# Mutations in an antibody Fv designed against a Campylobacter KH domain-containing protein

Target, a KH domain-containing protein from unclassified Campylobacter: MVKEFIFTYAKTIAANPERLEIFVEEKENNLIDIVIMATKIDAGRLIGKSGKIITAIKTIAVNHKNTQKLNYKITVKTFDE

Starting Fv, with each chain numbered sequentially: VH: QVQLVQSGAEVKKPGSSVKVSCKASGGIVTDLDISWVRQAPGQGLEWMGWISFSDGKTNYAQKFQGRVIITADESSNTAYMELNSLKSEDTAVYYCAKHLSYLSARVPGDYATIIHIWGQGTMVTVSS VL: DIVLTQTPLSLPVSLGDQASISCRSSQSSDDSDGYTSLHWYLQKPGQSPKLLIYKAYIRASGVPDRFSGSGSGTDFTLKISRVEAEDLGVYFCSQSSDSATTTFGAGTKLELK

Predicted starting complex, target first:
């Protein structure tokens, strides 16, 4: 649910949306660990100036409909690193 | 936290069948794709096949095609692996394992087979 | 069929050593698009395997940063910068395909000298 929403949003930002991948790990204590894989250029876009874009993505995850009161950790990583 | 709990150890005679269960419980269960992997004593890991709970599609390793049947009961979050025509070489620990949840823009509905959370294993001993 | 060749099969170490484990695939685990489908697992004695590194480079949650993965194409390496006692066990590489099949390497046993 949240992963599909984040993925759709990230595709609107990316220069190479066809290269985006999302991995989701269900962790202890209702933590959902989301890793967004992108090209180096798109990792920069997804983080944004002073982290403003990645902060917006985190805000979307926190404010998404969440009946189970999930916590999210969202990380952007690049291929080959 | 999601956990996979498998049925208990079994001792079987050659020519018989075994059916191992694997129940997903605890934590938040998202998409369930389950692989079965076995390990003979002192040996490496051997992938047998997997099932998607969402559509019931299966994929089997060539070596096990025709002998293995993997099924799922979505209502109970339980997968089953049945291995037929058992031989002594089938003596092994049988693991179920949940795949990592994954989305890709490259191929719609595509997913990486990344095995993430493993059950405790079920020892199956085949002896006369 | 994909064949994964791990080297060495046994790696004796002292605690604090750097360790390096190789996995070579008979077929590229990525194509011209740069995706990789190679993963690393650790199986400690008497335990189920645990995912360490996926997609050649990404540490699974809770995996210490002394573990790192590198490589592309057919040649991949897992490195441990400073071996600790909890790192002992058997390391497996695996490769998955677009058709959702998986192959495991034979394993590398990391053990004390």
């Amino acid at each position: 649910m949240v992963k599909e929403f984040i993925f759709t949003y990230a595709k609107t930002i990316a220069a190479n949306p066809e290269r985006l991948e999302i991995f989701v790990e269900e962790k202890e204590n209702n933590l959902i660990d989301i890793v967004i894989m992108a090209t180096k250029i798109d990792a920069g876009r997804l983080i944004g100036k002073s982290g403003k874009i990645i902060t917006a993505i985190k805000t979307i995850a926190v404010n998404h409909k969440n009946t189970q009161k999930l916590n999210y950790k969202i990380t952007v990583k690049t291929f080959d690193e | 936290q999601v956990q996979l709990v498998q049925s208990g150890a079994e001792v079987k005679k050659p020519g018989s069948s075994v059916k191992v269960s694997c129940k997903a419980s605890g934590g938040i269960v998202t998409d369930l794709d389950i692989s079965w992997v076995r390990q003979a004593p002192g040996q490496g890991l051997e992938w047998m096949g997997w099932i998607s709970f969402s559509d019931g599609k299966t994929n089997y390793a060539q070596k096990f095609q025709g002998r293995v049947i993997i099924t799922a009961d979505e209502s109970s979050n339980t997968a089953y692996m049945e291995l037929n025509s058992l031989k002594s070489e089938d003596t092994a620990v049988y693991y179920c394992a949940k795949h990592l949840s994954y989305l890709s823009a490259r191929v719609p509905g595509d997913y990486a087979t990344i095995i993430h959370i493993w059950g405790q294993g079920t020892m199956v001993t085949v002896s006369s | 069929d994909i064949v994964l060749t791990q080297t060495p099969l046994s790696l004796p170490v002292s605690l604090g050593d750097q360790a390096s484990i190789s996995c070579r695939s008979s077929q590229s685990s990525d194509d011209s698009d740069g995706y990789t489908s190679l993963h690393w697992y650790l199986q400690k004695p008497g335990q189920s395997p645990k995912l360490l590194i996926y997609k050649a480079y990404i540490r699974a949650s809770g995996v210490p940063d002394r573990f790192s993965g590198s490589g592309s194409g057919t040649d991949f390496t897992l490195k441990i910068s400073r071996v600790e006692a909890e790192d002992l066990g058997v390391y497996f590489c695996s490769q998955s395909s677009d058709s959702a099949t998986t192959t495991f390497g034979a394993g590398t046993k990391l053990e004390l000298k």

All structures and binding outcomes described here were computed rather than measured.

## Light A60V

Per the model, light A60V moved binding upward from the starting design. In CDR-L2, alanine had grazed target E25, and valine also brushed K27. Neighboring light S61 traded packing on K27 for a backbone hydrogen bond to it. Heavy V29 and T30 gained contacts with target I32 and V24, while heavy I28 left Q68 and L70. The benefit may have come from these adjustments, as valine itself contributed little contact. This variant became the baseline.

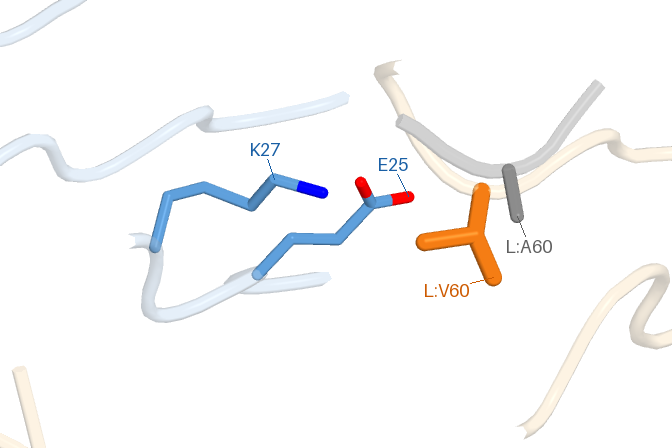
Light A60V beside target E25 and K27, with the old side chain gray, the new one orange and target residues blue. Dashes in these pictures mark polar contacts in a single prediction; the text counts only contacts that most of the models share.

## Heavy T30Y and S104Q

With heavy T30Y and S104Q, binding was expected to be far poorer than the baseline's. Heavy T30 had packed against target V24 and hydrogen-bonded to E26, whereas heavy S104 had only skimmed F7, L20 and E21. No reliable pose emerged. Tyrosine may have been too bulky for the threonine site, but the mutations were not tested separately.

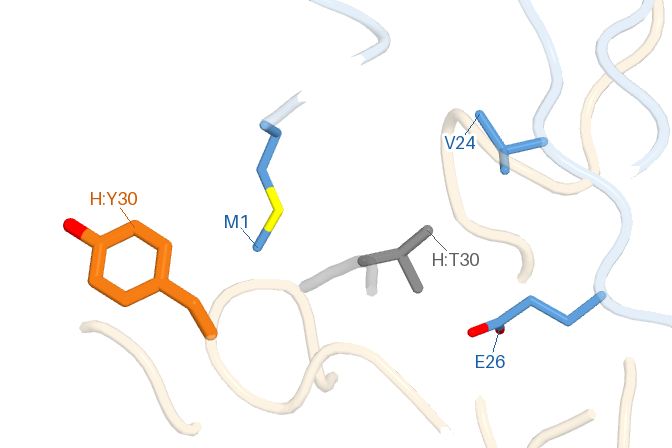
Heavy T30Y overlaid on the earlier design's pose, near target M1, V24 and E26.

## Heavy L103T and S104F

The heavy L103T and S104F variant was predicted to bind more weakly than the baseline. In CDR-H3, threonine kept leucine's backbone hydrogen bond with target I22 and its packing on K3 and F7, but lost E4. Phenylalanine rested against target E21, while heavy A105 lost F7. Reduced nonpolar contact around that target ring was one possible cause.

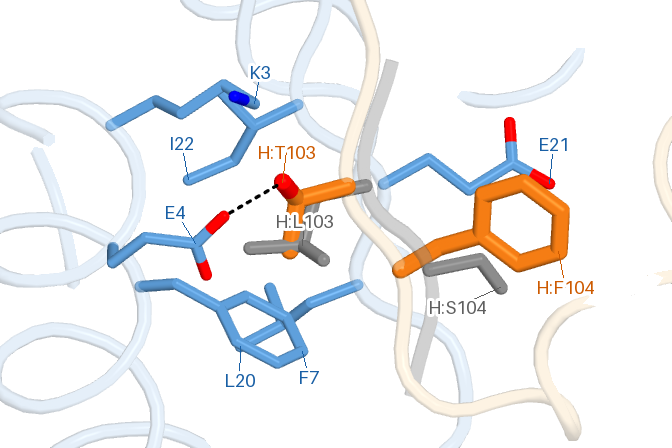
Heavy L103T and S104F with target K3, E4, F7, L20, E21 and I22.

## Heavy Y102P

Relative to the baseline, heavy Y102P greatly weakened the predicted association, and the complex could not be modelled with confidence. The tyrosine had packed on target F23, between heavy S101 and L103, whose backbones paired with target V24 and I22. Proline lacks an amide hydrogen and restricts backbone angles, so it probably disrupted this strand-like pairing.

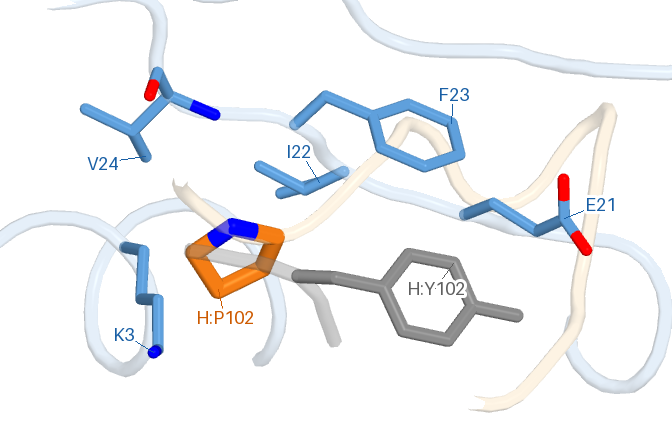
Heavy Y102P superimposed on the earlier design's pose, with target K3 and E21 to V24.

## Heavy S104P and light Y54W

Modelled binding fell after heavy S104P and light Y54W. Proline made the same glancing contacts as serine. At the light framework position, tryptophan still packed on target F23 but lost tyrosine's packing and hydrogen bond with E25, suggesting that the hydroxyl had been useful. Heavy Q1 and V29 also lost contacts, although heavy I28 and L103 gained some.

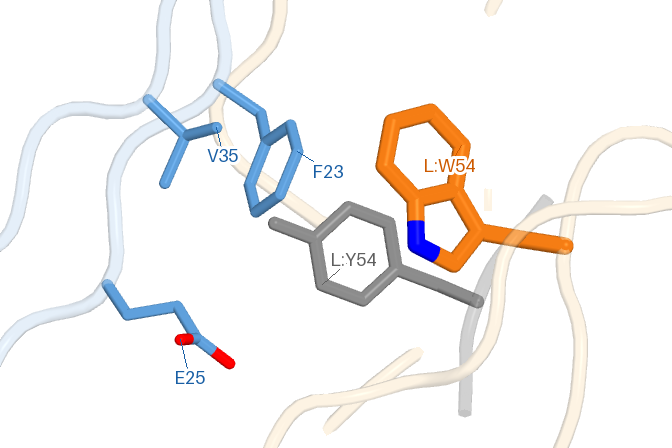
Light Y54W near target F23, E25 and V35.

## Heavy G27A and L103Q

With heavy G27A and L103Q, binding was expected to be comparable to the baseline's. The added methyl group in CDR-H1 packed on target Q68 and L70. Glutamine retained the backbone bond to target I22 and packed on K3, F7 and I22, though not E4. Its methylene groups may have partly replaced leucine, or the mutations may have offset each other. Neither was kept.

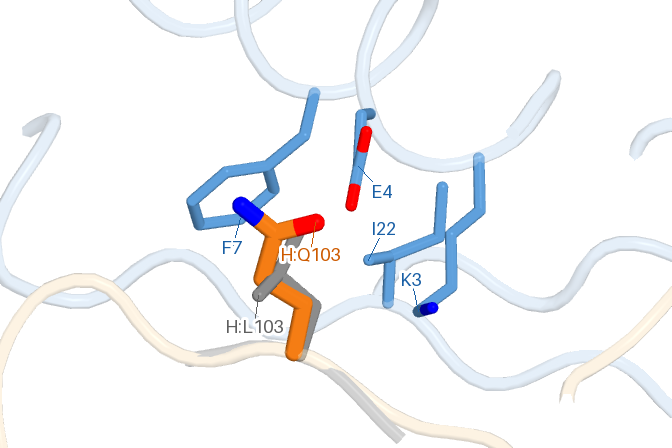
Heavy L103Q with target K3, E4, F7 and I22.

## Heavy L103Y and light V60Y

The variant combining heavy L103Y and light V60Y showed far weaker predicted binding than the baseline. Heavy L103 had lain against target K3, E4 and F7, and light V60 had just reached E25 and K27. Either site might have lacked room for an aromatic ring, but without a dependable pose the cause remained unresolved.

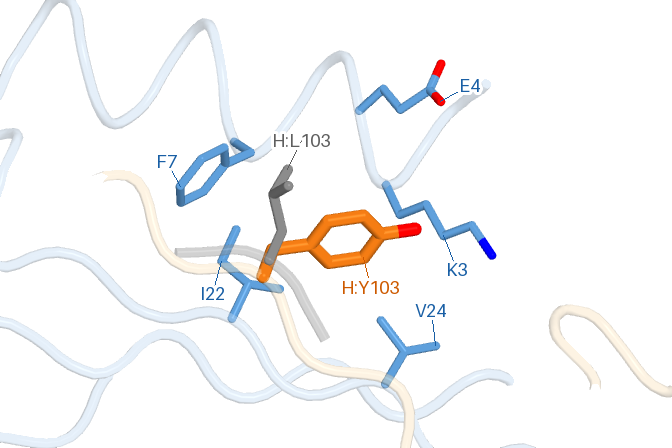
Heavy L103Y near target K3, E4, F7, I22 and V24.

## Heavy K57T and S101A

Heavy K57T and S101A together weakened the computed association. Position 57, in CDR-H2, made no persistent target contact as either residue. Alanine at 101 preserved the packing and backbone bond with target V24 but could not hydrogen-bond to K3 as serine had. The missing hydroxyl was the more plausible cause, although heavy A105 also lost contact with target F7.

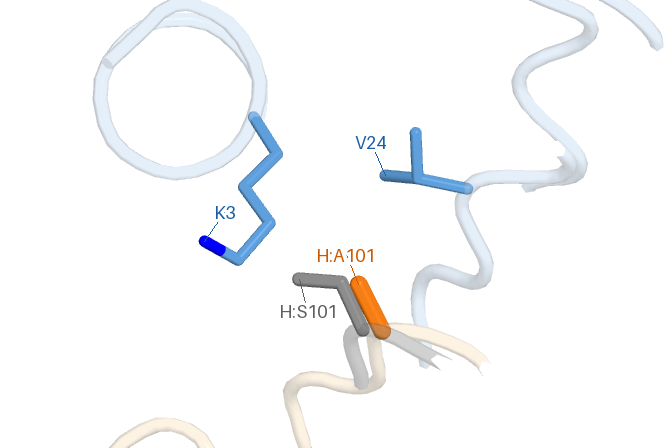
Heavy S101A beside target K3 and V24.

## Heavy Y102S and T113L

Per the model, binding rose above the baseline after heavy Y102S and T113L. Serine still packed on target F23, so that contact did not require a ring, and position 113 had no stable target contact before or after. Heavy L103 gained packing on target I22, and heavy V2 lost E26. CDR-H3 may have settled more favorably, but the contacts did not clearly explain the gain. Both mutations were carried forward.

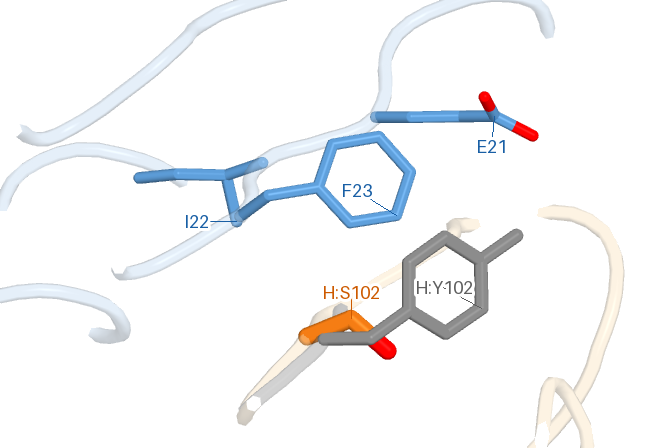
Heavy Y102S with target E21, I22 and F23.

## Heavy S102Y and R106K

With heavy S102Y and R106K, binding was predicted to be poorer than the new baseline's. The restored tyrosine packed on target E21 and F23 and hydrogen-bonded to E21. However, lysine did not maintain arginine's salt bridge with E21, and heavy L103 lost its packing on target I22. Either loss could have outweighed the added tyrosine contacts.

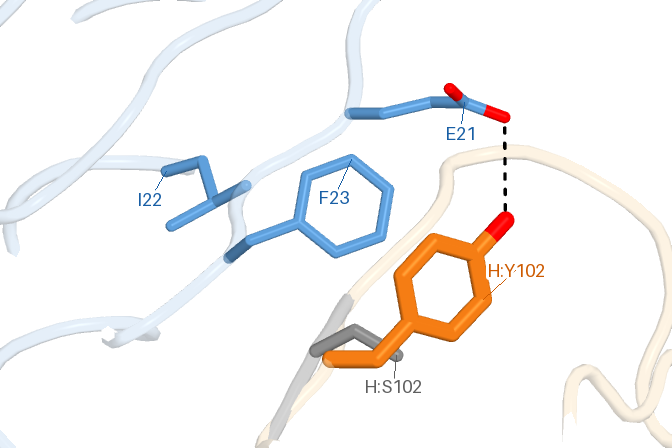
Heavy S102Y next to target E21, I22 and F23.

## Light S61P

The light S61P variant was expected to bind much more weakly than the baseline. Serine had hydrogen-bonded to target E25, K27 and D33 through its backbone or side chain. Proline, with neither a hydroxyl nor an amide hydrogen, made none of these bonds and instead packed on target F23 and V35. The pose shifted, and heavy Q1 lost target E28 and N30. The serine thus appeared to anchor CDR-L2.

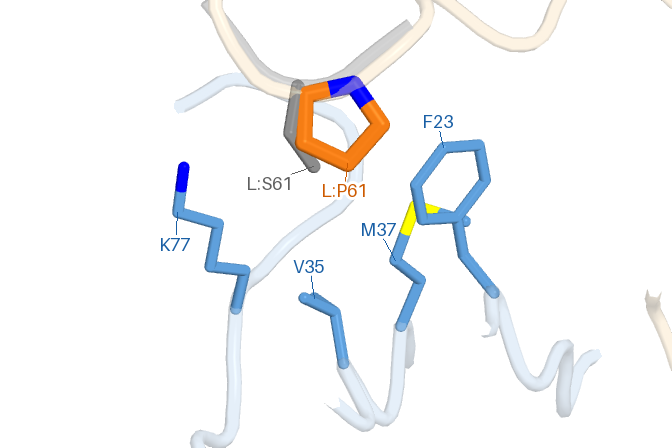
Light S61P, with the old binder overlaid on the new pose, near target F23, V35, M37 and K77.

## Heavy L103V and H116Y

Relative to the baseline, heavy L103V and H116Y strengthened the predicted association. Valine gave up target E4 but kept K3, F7 and I22, including the backbone bond, and its β-branched shape may have suited the extended loop. Tyrosine packed on target E25, as histidine had, and hydrogen-bonded to the E26 backbone. Heavy S102 gained a backbone hydrogen bond to target K3, and heavy S104 packed on E21. The pair entered the baseline with their individual contributions unknown.

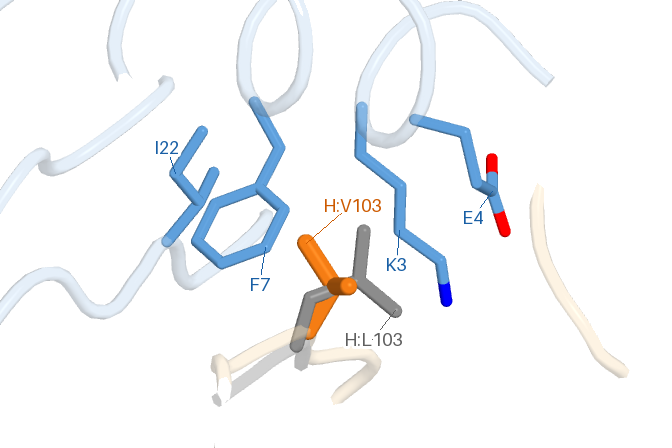
Heavy L103V with target K3, E4, F7 and I22.

## Heavy A112N

Modelled binding moved neither clearly up nor down after heavy A112N. Neither residue made lasting contact with the target from this part of CDR-H3, so the new amide apparently had no partner there. The baseline kept alanine.

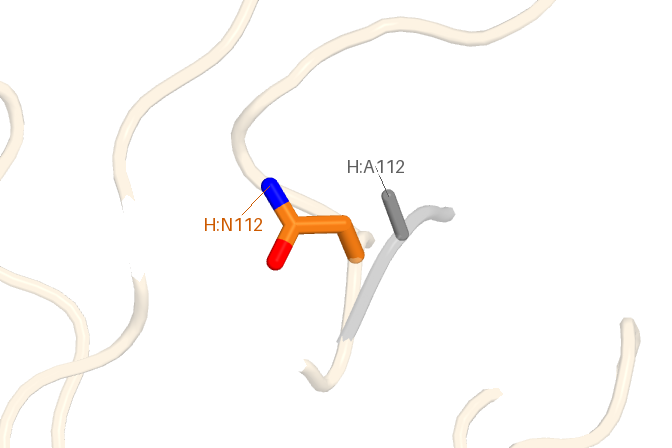
Heavy A112N, with no target residue close enough to be drawn.

## Heavy S101E

With heavy S101E, binding was expected to be poorer than the baseline's. Glutamate replaced serine's hydrogen bond to target K3 with a salt bridge and kept the backbone bond to V24, but it also placed negative charge near E26. Heavy V29, T30 and D31 lost packing contacts. Repulsion and crowding probably cost more than the salt bridge supplied.

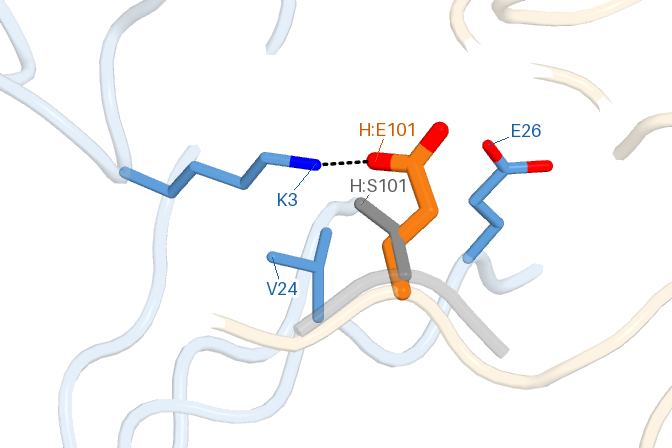
Heavy S101E among target K3, V24 and E26.

## Heavy D31N and Y116N

The heavy D31N and Y116N variant was predicted to bind more weakly than the baseline. Heavy D31 had formed a salt bridge with target K3 and packed on M1, whereas neutral asparagine only grazed them. At 116, the shorter asparagine lost tyrosine's packing on target E25 and its bond to the E26 backbone. Either loss could have accounted for the decline.

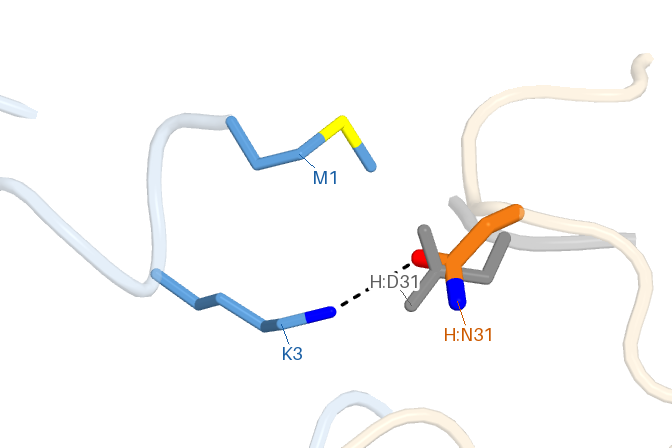
Heavy D31N beside target M1 and K3.

## Final design

The best design carried light A60V and heavy Y102S, L103V, T113L and H116Y. It had a confidently modelled interface and was predicted to bind far better than the starting Fv.

Final sequence: VH: QVQLVQSGAEVKKPGSSVKVSCKASGGIVTDLDISWVRQAPGQGLEWMGWISFSDGKTNYAQKFQGRVIITADESSNTAYMELNSLKSEDTAVYYCAKHLSSVSARVPGDYALIIYIWGQGTMVTVSS VL: DIVLTQTPLSLPVSLGDQASISCRSSQSSDDSDGYTSLHWYLQKPGQSPKLLIYKAYIRVSGVPDRFSGSGSGTDFTLKISRVEAEDLGVYFCSQSSDSATTTFGAGTKLELK

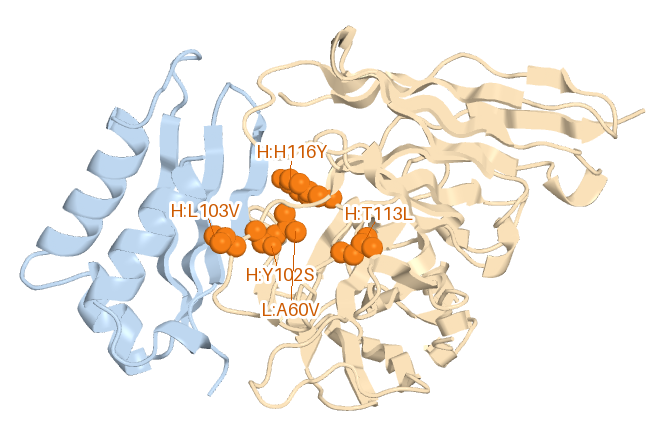
The final complex, with the target pale blue, the binder pale orange and side chains that differ from the start as orange spheres.

## What the predictions favored

The predictions favored a CDR-H3 that paired its backbone, at heavy 101 and 103, with the target strand at V24 and I22. Heavy 101 suited a small, neutral hydrogen-bonding side chain, able to reach target K3 without repelling E26. Serine at heavy 102 and valine at 103, the latter against target F7, each belonged to a favorable pair. Heavy L100 and I114 and light Y54 and I58 covered target F23.

The target's acidic residues were met by hydroxyls and positive charges: light S61 at E25 and D33, light Y54 at E25, heavy Y116 at the E26 backbone, heavy T30 and K98 at E26, and light K55 at E21. Acidic heavy D31 complemented target K3, and valine was preferred to alanine at light 60.

The clearest substitutions to avoid were proline at heavy 102 or light 61, and alanine or glutamate at heavy 101, the case against alanine resting on a double mutant. Tyrosine at heavy 30, heavy 103 or light 60, tryptophan at light 54, and replacements of heavy S104 also warranted caution, although each was tested only alongside another mutation.